# Editing an antibody Fv against a RidA family protein

Target, a RidA family protein from Oscillospiraceae: MKELVVSKNVFVTDDFSQAMKVGDLLYLSGITARNEKGEILEKDFEAQTVRIFKNIESILKEAGAVLDDVIKFTVYLKDINNLGKFRELRNQFFSAPRPPSTAVEVTGLVPGAIVEVEVIVDCGKR

Starting Fv, numbered sequentially along each chain: VH: QVQLVQSGAEVKKPGASVKVSCKAFGYTFITANLHWVRQAPGQGLEWVGWILPRFDFIRYAQKFQGRVTMTRDTSISTAYMELSRLRSDDTAVYYCARPGGNDSAGFDSWGQGTMVTVSS VL: DIQMTQSPSSVSASVGDRVTIACQASQYISNNLNWYQQRPGKAPQLLIYKASSLASGVPSRFSGSGSGTDFTLTINSLQPEDFATYYCQQDSISGRTFGGGTKLEIK

Here is the predicted structure of the unmutated complex.
């Protein structure tokens, strides 16, 4: 049985779900720094990255999960040279050991986005 | 027309604290990080830390950890840096600075600086 | 911490000269390097970001190059207003660090 997970504090659209739970696993959409109105107001990479982690945390809270329940990162960067800043910020939000991570440079993201993060979360027994 | 306006010069004795303000104009204060940088007379630039005002997310340079506190008041678009247990080698001009836009991490806007003098 | 070493610490040059300033990082920083100009008594101004991109309003006589650990700022056809101190700065990680500065004296 598929179960939708929605945070009203994060952008909601009919075009895709924020997250879907299947069994104990929660699959999130790629998350950008969009606010609940779909606007990206944060100007720099660090600000967008912090906003993304806050957006992810808000979605996870609706599933009874916390950031340390993340088991996989996929990171899309407009500029791969920001990977060092990304890793440093992630390490402030996520405890060791950190989950497997993939990072790639892409030619485009939604207008205004310079980083996008997709996670898989284990909502099972803690 | 981004503008950062800082509080006036301060003279303090060793062991005291100082709180410097930085008021932002011409942009939405909560959407960008704000950095603090100091410069002792005749010396180079030294990064103190940064704050992201929307989330009260803060990082300090290791050298200042435990003596610096960064805060903000979003209702008046103002950031603060407080440095405690002042020493004579804390005498410096303290700047606030903002990184540019999506394609720039460099500080393209700076406050005018606040001179803090610590004398015995 | 990532240490940034600038050389020379000062240079004297004439109007019209070409000047180069070097900056070396203690570890790999990709292109995460900025250059600033600071005139006496003024706040620093951004010249170059991402190692080689000119900031808005900066004259084309300024250029930056390099990647990894070794970076150069070049000023072609030096002008009287270029008398200032120049700083490099890494932003490879959130903990920024600046070089020690290069004072450019015009003779």
């Amino acid at each position: 049985m598929k179960e939708l997970v929605v945070s009203k504090n994060v952008f909601v659209t009919d075009d895709f779900s924020q997250a879907m739970k299947v069994g104990d696993l929660l699959y999130l959409s790629g998350i950008t720094a969009r606010n609940e109105k779909g606007e990206i107001l944060e100007k720099d990479f660090e600000a967008q990255t912090v906003r993304i982690f806050k957006n992810i945390e808000s979605i996870l809270k609706e599933a009874g999960a916390v950031l340390d329940d993340v088991i996989k990162f996929t990171v899309y960067l407009k500029d791969i040279n920001n990977l060092g800043k990304f890793r440093e910020l992630r390490n402030q939000f996520f405890s060791a050991p950190r989950p497997p991570s993939t990072a790639v440079e892409v030619t485009g993201l939604v207008p205004g986005a310079i980083v996008e993060v997709e996670v898989i979360v284990d909502c099972g027994k803690r | 027309q981004v503008q950062l306006v800082q509080s006036g010069a301060e003279v303090k004795k060793p062991g005291a604290s100082v709180k410097v303000s930085c008021k932002a104009f011409g942009y939405t204060f909560i959407t960008a990080n704000l950095h603090w940088v100091r410069q002792a007379p005749g010396q180079g630039l030294e990064w103190v830390g940064w704050i992201l005002p929307r989330f009260d997310f803060i990082r300090y340079a290791q050298k200042f950890q435990g003596r610096v506190t960064m805060t903000r008041d979003t209702s008046i678009s103002t950031a603060y840096m407080e440095l405690s247990r002042l020493r004579s080698d804390d005498t410096a001009v303290y700047y606030c600075a903002r990184p540019g836009g999506n394609d720039s991490a460099g500080f393209d806007s700076w406050g005018q600086g606040t001179m803090v003098t610590v004398s015995s | 911490d990532i240490q940034m070493t600038q050389s020379p610490s000062s240079v004297s040059a004439s109007v019209g000269d070409r000047v180069t300033i070097a900056c070396q990082a203690s570890q790999y920083i990709s292109n995460n390097l900025n250059w600033y100009q600071q005139r006496p008594g003024k706040a620093p101004q951004l010249l170059i970001y991402k190692a080689s991109s000119l900031a808005s309003g900066v004259p084309s006589r300024f250029s930056g190059s390099g990647s990894g650990t070794d970076f150069t700022l070049t000023i072609n056809s030096l002008q009287p207003e270029d008398f200032a101190t120049y700083y490099c700065q890494q932003d490879s990680i959130s903990g920024r660090t600046f070089g020690g500065g290069t004072k450019l004296e015009i003779k």

All structures and binding effects were predicted computationally rather than measured.

## VL S30Y

VL Ser30 in CDR-L1 lay against target Asn81 and hydrogen-bonded to it. Predicted binding after S30Y remained comparable. Tyrosine still touched Asn81 but lost the hydrogen bond, suggesting that the bond was dispensable or that the ring compensated. The starting Fv remained the working design.

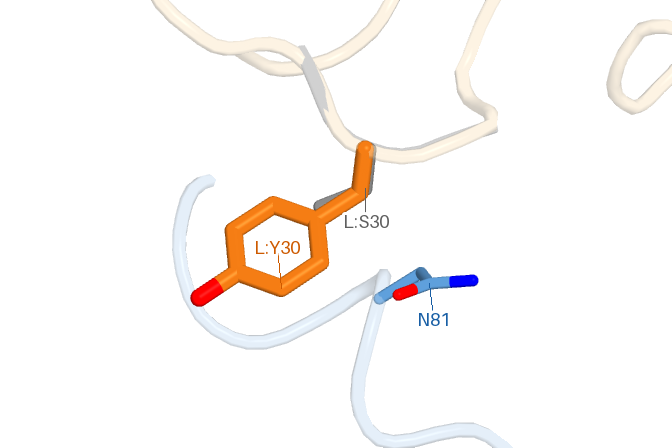
VL S30Y beside target Asn81, with the old side chain gray, the new one orange and the target blue. Dashes in these pictures mark polar contacts in a single prediction; only those that persist from model to model count as bonds in the text.

## VH N33S

VH Asn33 in CDR-H1 hydrogen-bonded to target Asp44. The computed call for N33S was that binding went up. Serine bonded to Asp44 through both its side chain and its backbone, perhaps because the smaller residue let the loop settle better. Although the VH Asn102 backbone bond to target Lys43 and the VL Asp91 salt bridge to target Lys85 were lost, this variant became the working design.

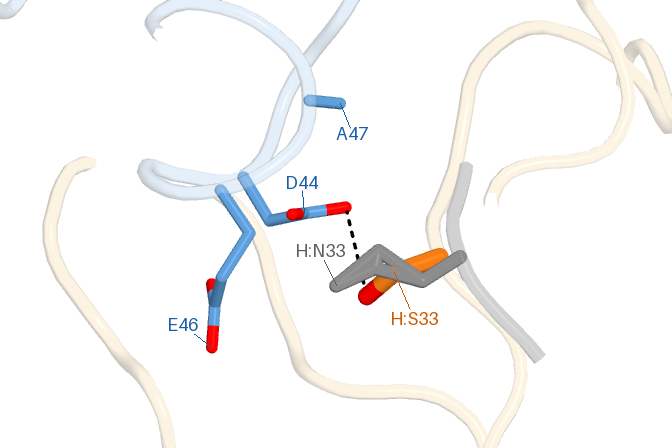
VH N33S with target Asp44, Glu46 and Ala47.

## VH T31S

VH Thr31 in CDR-H1 rested on target Leu41 and shared a backbone hydrogen bond with target Lys43. Introducing T31S kept the predicted affinity about level. Serine retained the Leu41 contact without the backbone bond, so threonine's methyl group seemed to add little. The edit was not kept.

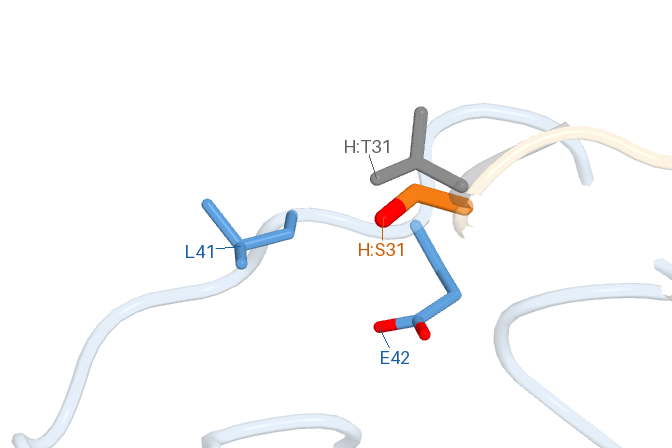
VH T31S with target Leu41 and Glu42.

## VL I93M

VL Ile93 in CDR-L3 only grazed target Gly84, Lys85 and Glu88. Swapping in I93M left an about equally good binder in the model. Methionine reached Glu88, but a flexible nonpolar chain probably gained little against a charged residue. Isoleucine stayed.

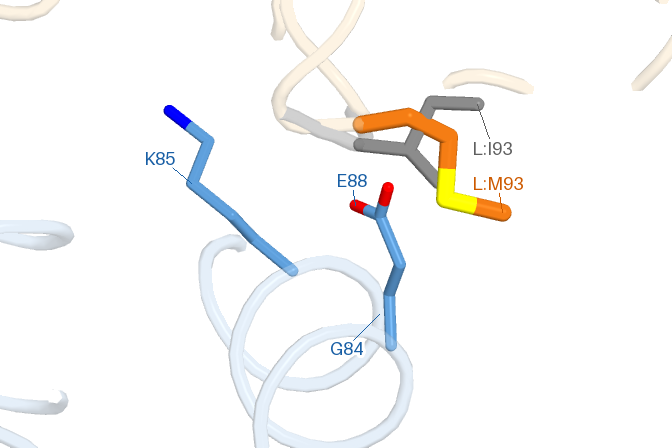
VL I93M with target Gly84, Lys85 and Glu88.

## VL R96E

VL Arg96 in CDR-L3 formed a salt bridge with target Glu46 while sitting near the positive target Lys85. R96E was predicted to disfavor binding. Glutamate put a negative charge beside Glu46 and made no bridge to Lys85, so attraction had probably turned into repulsion. The working design kept arginine.

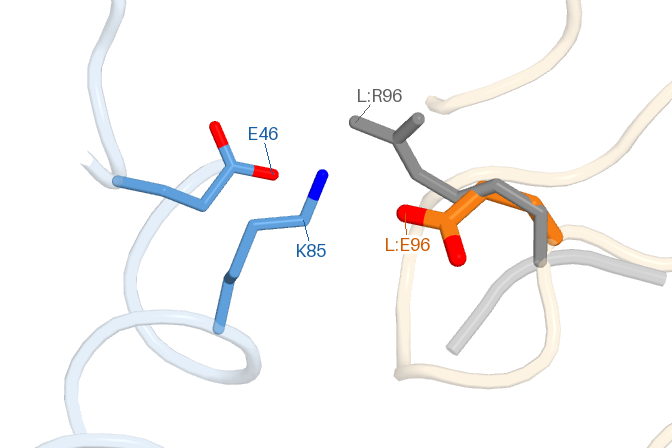
VL R96E with target Glu46 and Lys85.

## VL K50Y

VL Lys50 in CDR-L2 made a salt bridge with target Asp79. The K50Y variant was expected to bind less strongly. Tyrosine lay against Asp79 and hydrogen-bonded to it, apparently a poor substitute for the charge pair. VL Ser30 and Asn31 also lost their packing against target Asn81, which may have contributed. The edit was dropped.

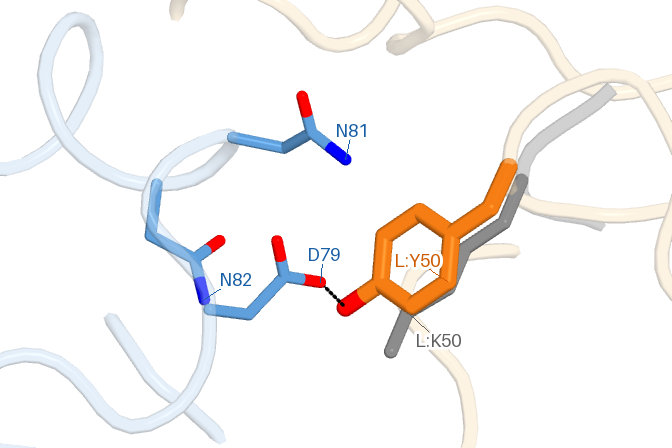
VL K50Y with target Asp79, Asn81 and Asn82.

## VH F55Y

VH Phe55 in CDR-H2 lay across Val50, Arg51 and Lys54 on a target helix. Modelled binding after F55Y remained comparable. Tyrosine preserved these contacts and added a hydrogen bond to Arg51, while VH Arg54 stopped resting on target Glu42. The shared ring probably did most of the work. Phenylalanine stayed.

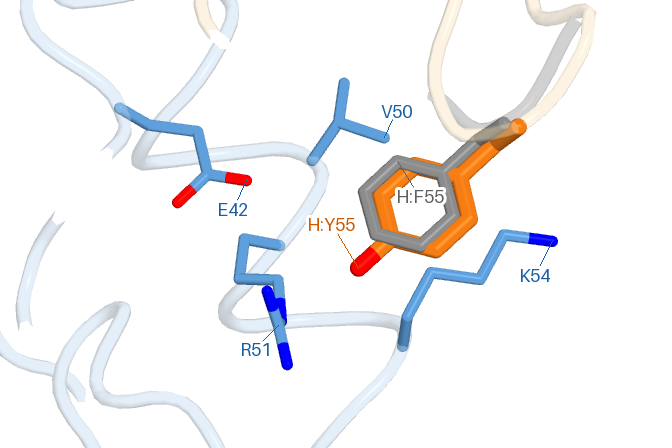
VH F55Y with target Glu42, Val50, Arg51 and Lys54.

## VH F55L

F55L removed that ring from target Val50, Arg51 and Lys54. The prediction was that binding went down. Leucine touched Val50 and Arg51 but fell short of Lys54. The packing of VH Arg54 against target Glu42 disappeared, as it had with tyrosine, so reduced coverage of the helix was the likelier cause. The working design was unchanged.

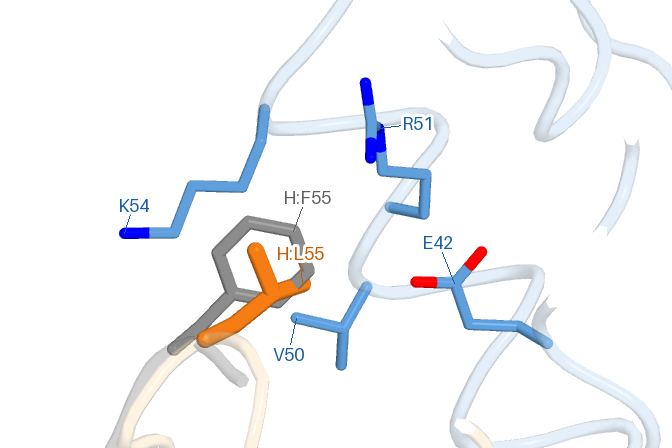
VH F55L with target Glu42, Val50, Arg51 and Lys54.

## VL N32T

VL Asn32 in CDR-L1 sat against target Asn81 and hydrogen-bonded to its backbone. Introducing N32T roughly preserved the computed affinity. Threonine held the contact without the bond, suggesting that a compact fit mattered more here. The edit was not carried forward.

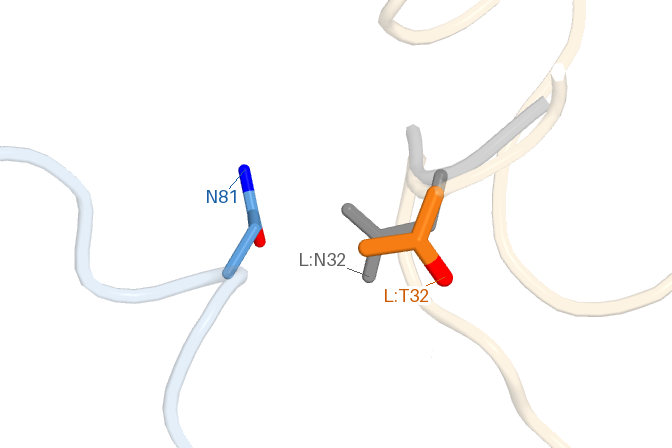
VL N32T with target Asn81.

## VH F57R

VH Phe57 in CDR-H2 nestled against target Val50, Leu89, Gln92 and Phe93, a mostly hydrophobic patch spanning neighboring helices. Swapping in F57R left a far weaker predicted binder. The complex could not be modelled reliably, so arginine's contacts were unknown. Losing the ring and forcing a charge against nonpolar side chains was a plausible cause. Phenylalanine was retained.

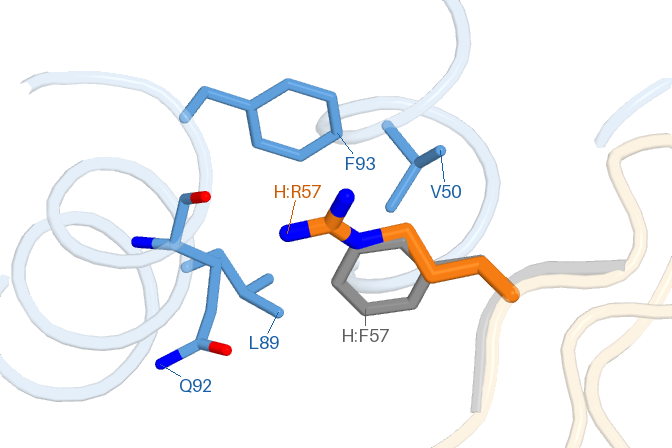
VH F57R laid onto the earlier design's pose, with target Val50, Leu89, Gln92 and Phe93.

## VL N32F

N32F placed a large ring where VL Asn32 had touched target Asn81 and bonded to its backbone. The edit disfavored binding in the model. Phenylalanine spread over target Asp79, Asn81 and Asn82, but the backbone bond was gone and neighboring VL Asn31 lost its hold on Asn81. Since threonine had shed the same backbone bond without penalty, crowding was the likelier explanation. Asparagine stayed.

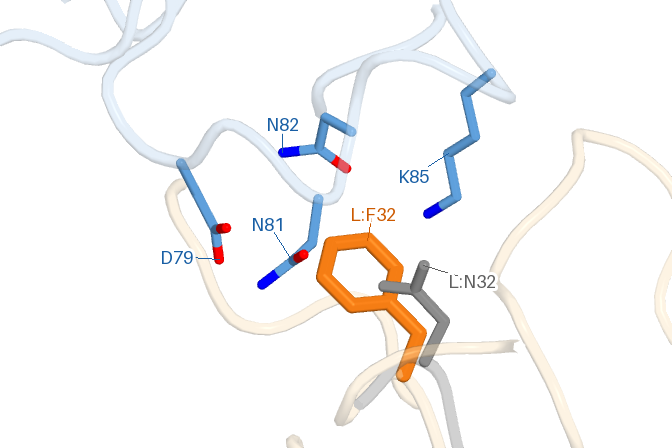
VL N32F with target Asp79, Asn81, Asn82 and Lys85.

## VH S33I

VH Ser33 hydrogen-bonded to target Asp44 through its side chain and backbone. The S33I variant was predicted to bind more strongly. Isoleucine kept the backbone bond and fitted against target Asp44, Glu46 and Ala47, and this broader packing probably outweighed the lost hydroxyl. Other contacts shifted too: VH Pro99 left Asp44, and the VL Ser94 side chain switched from target Glu88 to Glu46. This variant became the working design.

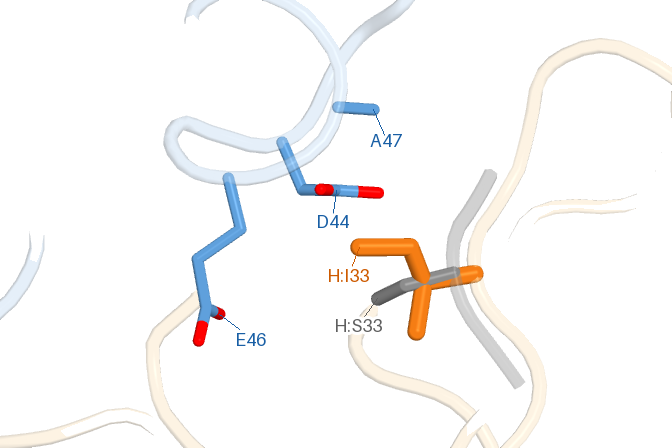
VH S33I with target Asp44, Glu46 and Ala47.

## VH R59N

VH Arg59 in CDR-H2 lay along target Glu88 and Gln92, forming a salt bridge with Glu88. Computed binding after R59N remained comparable. Asparagine hydrogen-bonded to Gln92 instead, so the bridge was apparently either modest in value or replaceable. Arginine stayed.

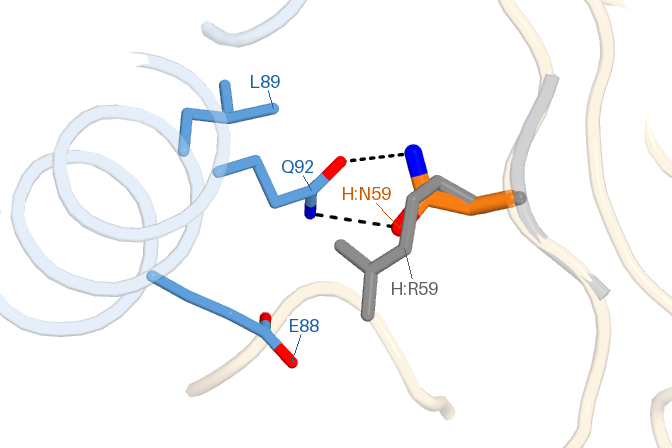
VH R59N with target Glu88, Leu89 and Gln92.

## VH N102D

VH Asn102 in CDR-H3 made only glancing contact with target Lys43 and Ile114. For N102D, predicted binding was flat. Aspartate found no lasting partner, even with Lys43 nearby, which probably explained why its charge did not help. The edit was set aside.

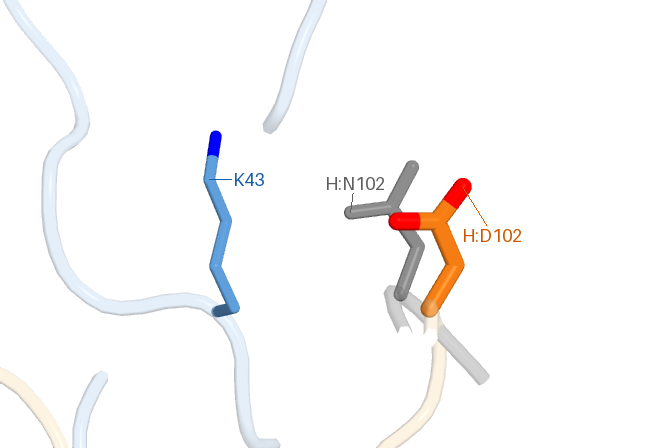
VH N102D with target Lys43.

## VH N102S

N102S shortened the same residue at the fringe of target Lys43 and Ile114. Introducing it left the expected affinity much the same. Serine settled against Ile114, but this position seemed too peripheral for that to matter. The working design kept asparagine.

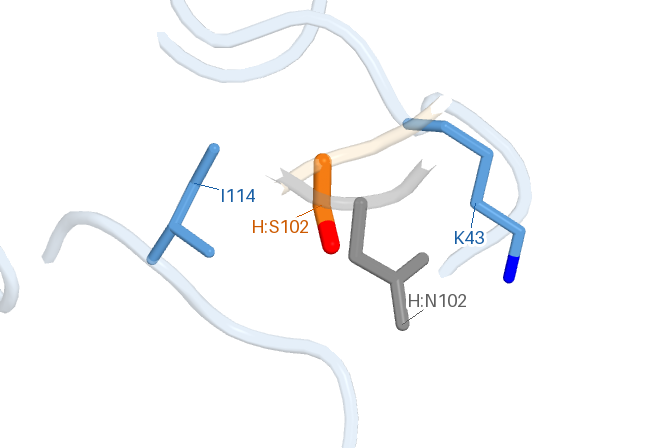
VH N102S with target Lys43 and Ile114.

## VH R54E

VH Arg54 in CDR-H2 sat close to another positive charge, target Arg51. Swapping in R54E gave a stronger predicted binder. Glutamate formed a salt bridge with Arg51, and replacing repulsion with attraction apparently outweighed its closeness to the negative target Glu42. The VL Ser94 side chain also returned from target Glu46 to Glu88. This variant became the working design.

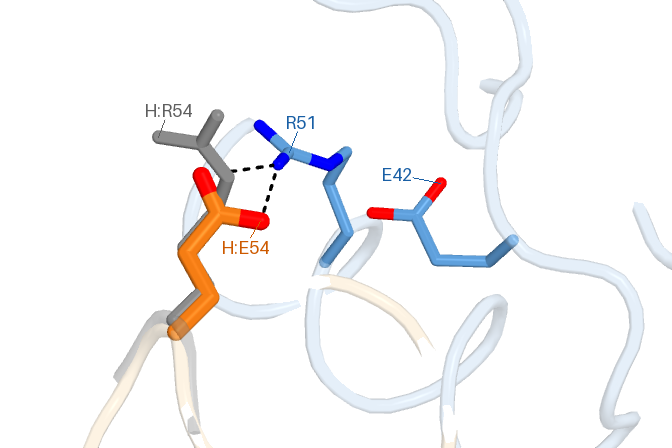
VH R54E with target Glu42 and Arg51.

## VH I33N

I33N restored the starting residue where VH Ile33 touched target Asp44, Glu46 and Ala47. The edit was computed to disfavor binding. Asparagine made a side-chain hydrogen bond to Asp44 but lost both the packing and the backbone bond, supporting the idea that these were what the position needed. Isoleucine was retained.

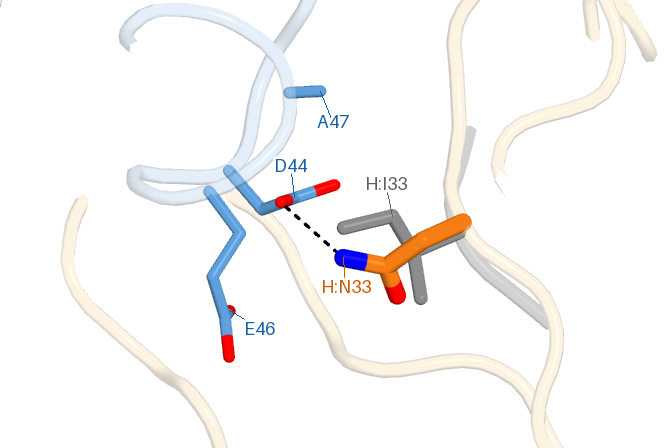
VH I33N with target Asp44, Glu46 and Ala47.

## Final design: VH N33I and R54E

The best design carried VH N33I, reached by way of serine, and VH R54E, with VL unchanged. It was predicted to bind far better than the starting Fv, and its interface was modelled with confidence.

Final sequences: VH: QVQLVQSGAEVKKPGASVKVSCKAFGYTFITAILHWVRQAPGQGLEWVGWILPEFDFIRYAQKFQGRVTMTRDTSISTAYMELSRLRSDDTAVYYCARPGGNDSAGFDSWGQGTMVTVSS VL: DIQMTQSPSSVSASVGDRVTIACQASQYISNNLNWYQQRPGKAPQLLIYKASSLASGVPSRFSGSGSGTDFTLTINSLQPEDFATYYCQQDSISGRTFGGGTKLEIK

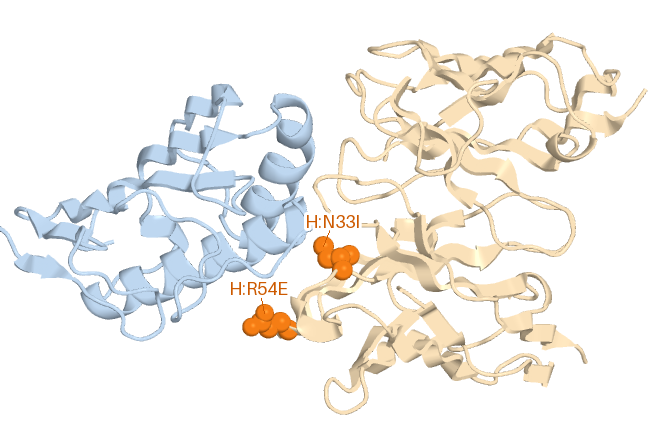
The final complex, with the target pale blue, the binder pale orange and the side chains from VH N33I and R54E as orange spheres.

## What the target wants from a binder

The predictions favored hydrophobic packing from VH: isoleucine at 33 against target Asp44, Glu46 and Ala47, an aromatic ring at 55 reaching target Lys54, and phenylalanine at 57 on target Val50, Leu89 and Phe93. VH Trp50 and Leu52 also lined this surface but were never varied.

They also favored matched charges, with VH Glu54 facing target Arg51, VL Lys50 facing target Asp79 and VL Arg96 facing target Glu46. At VL 32, a compact polar residue suited target Asn81. The edits tried at VH 31, 59 and 102 and at VL 30 and 93 made little predicted difference.

The choices to avoid, according to the predictions, were arginine at VH 57 above all, then asparagine at VH 33, arginine at VH 54, leucine at VH 55, a bulky ring at VL 32, and loss of the positive charge at VL 50 or 96.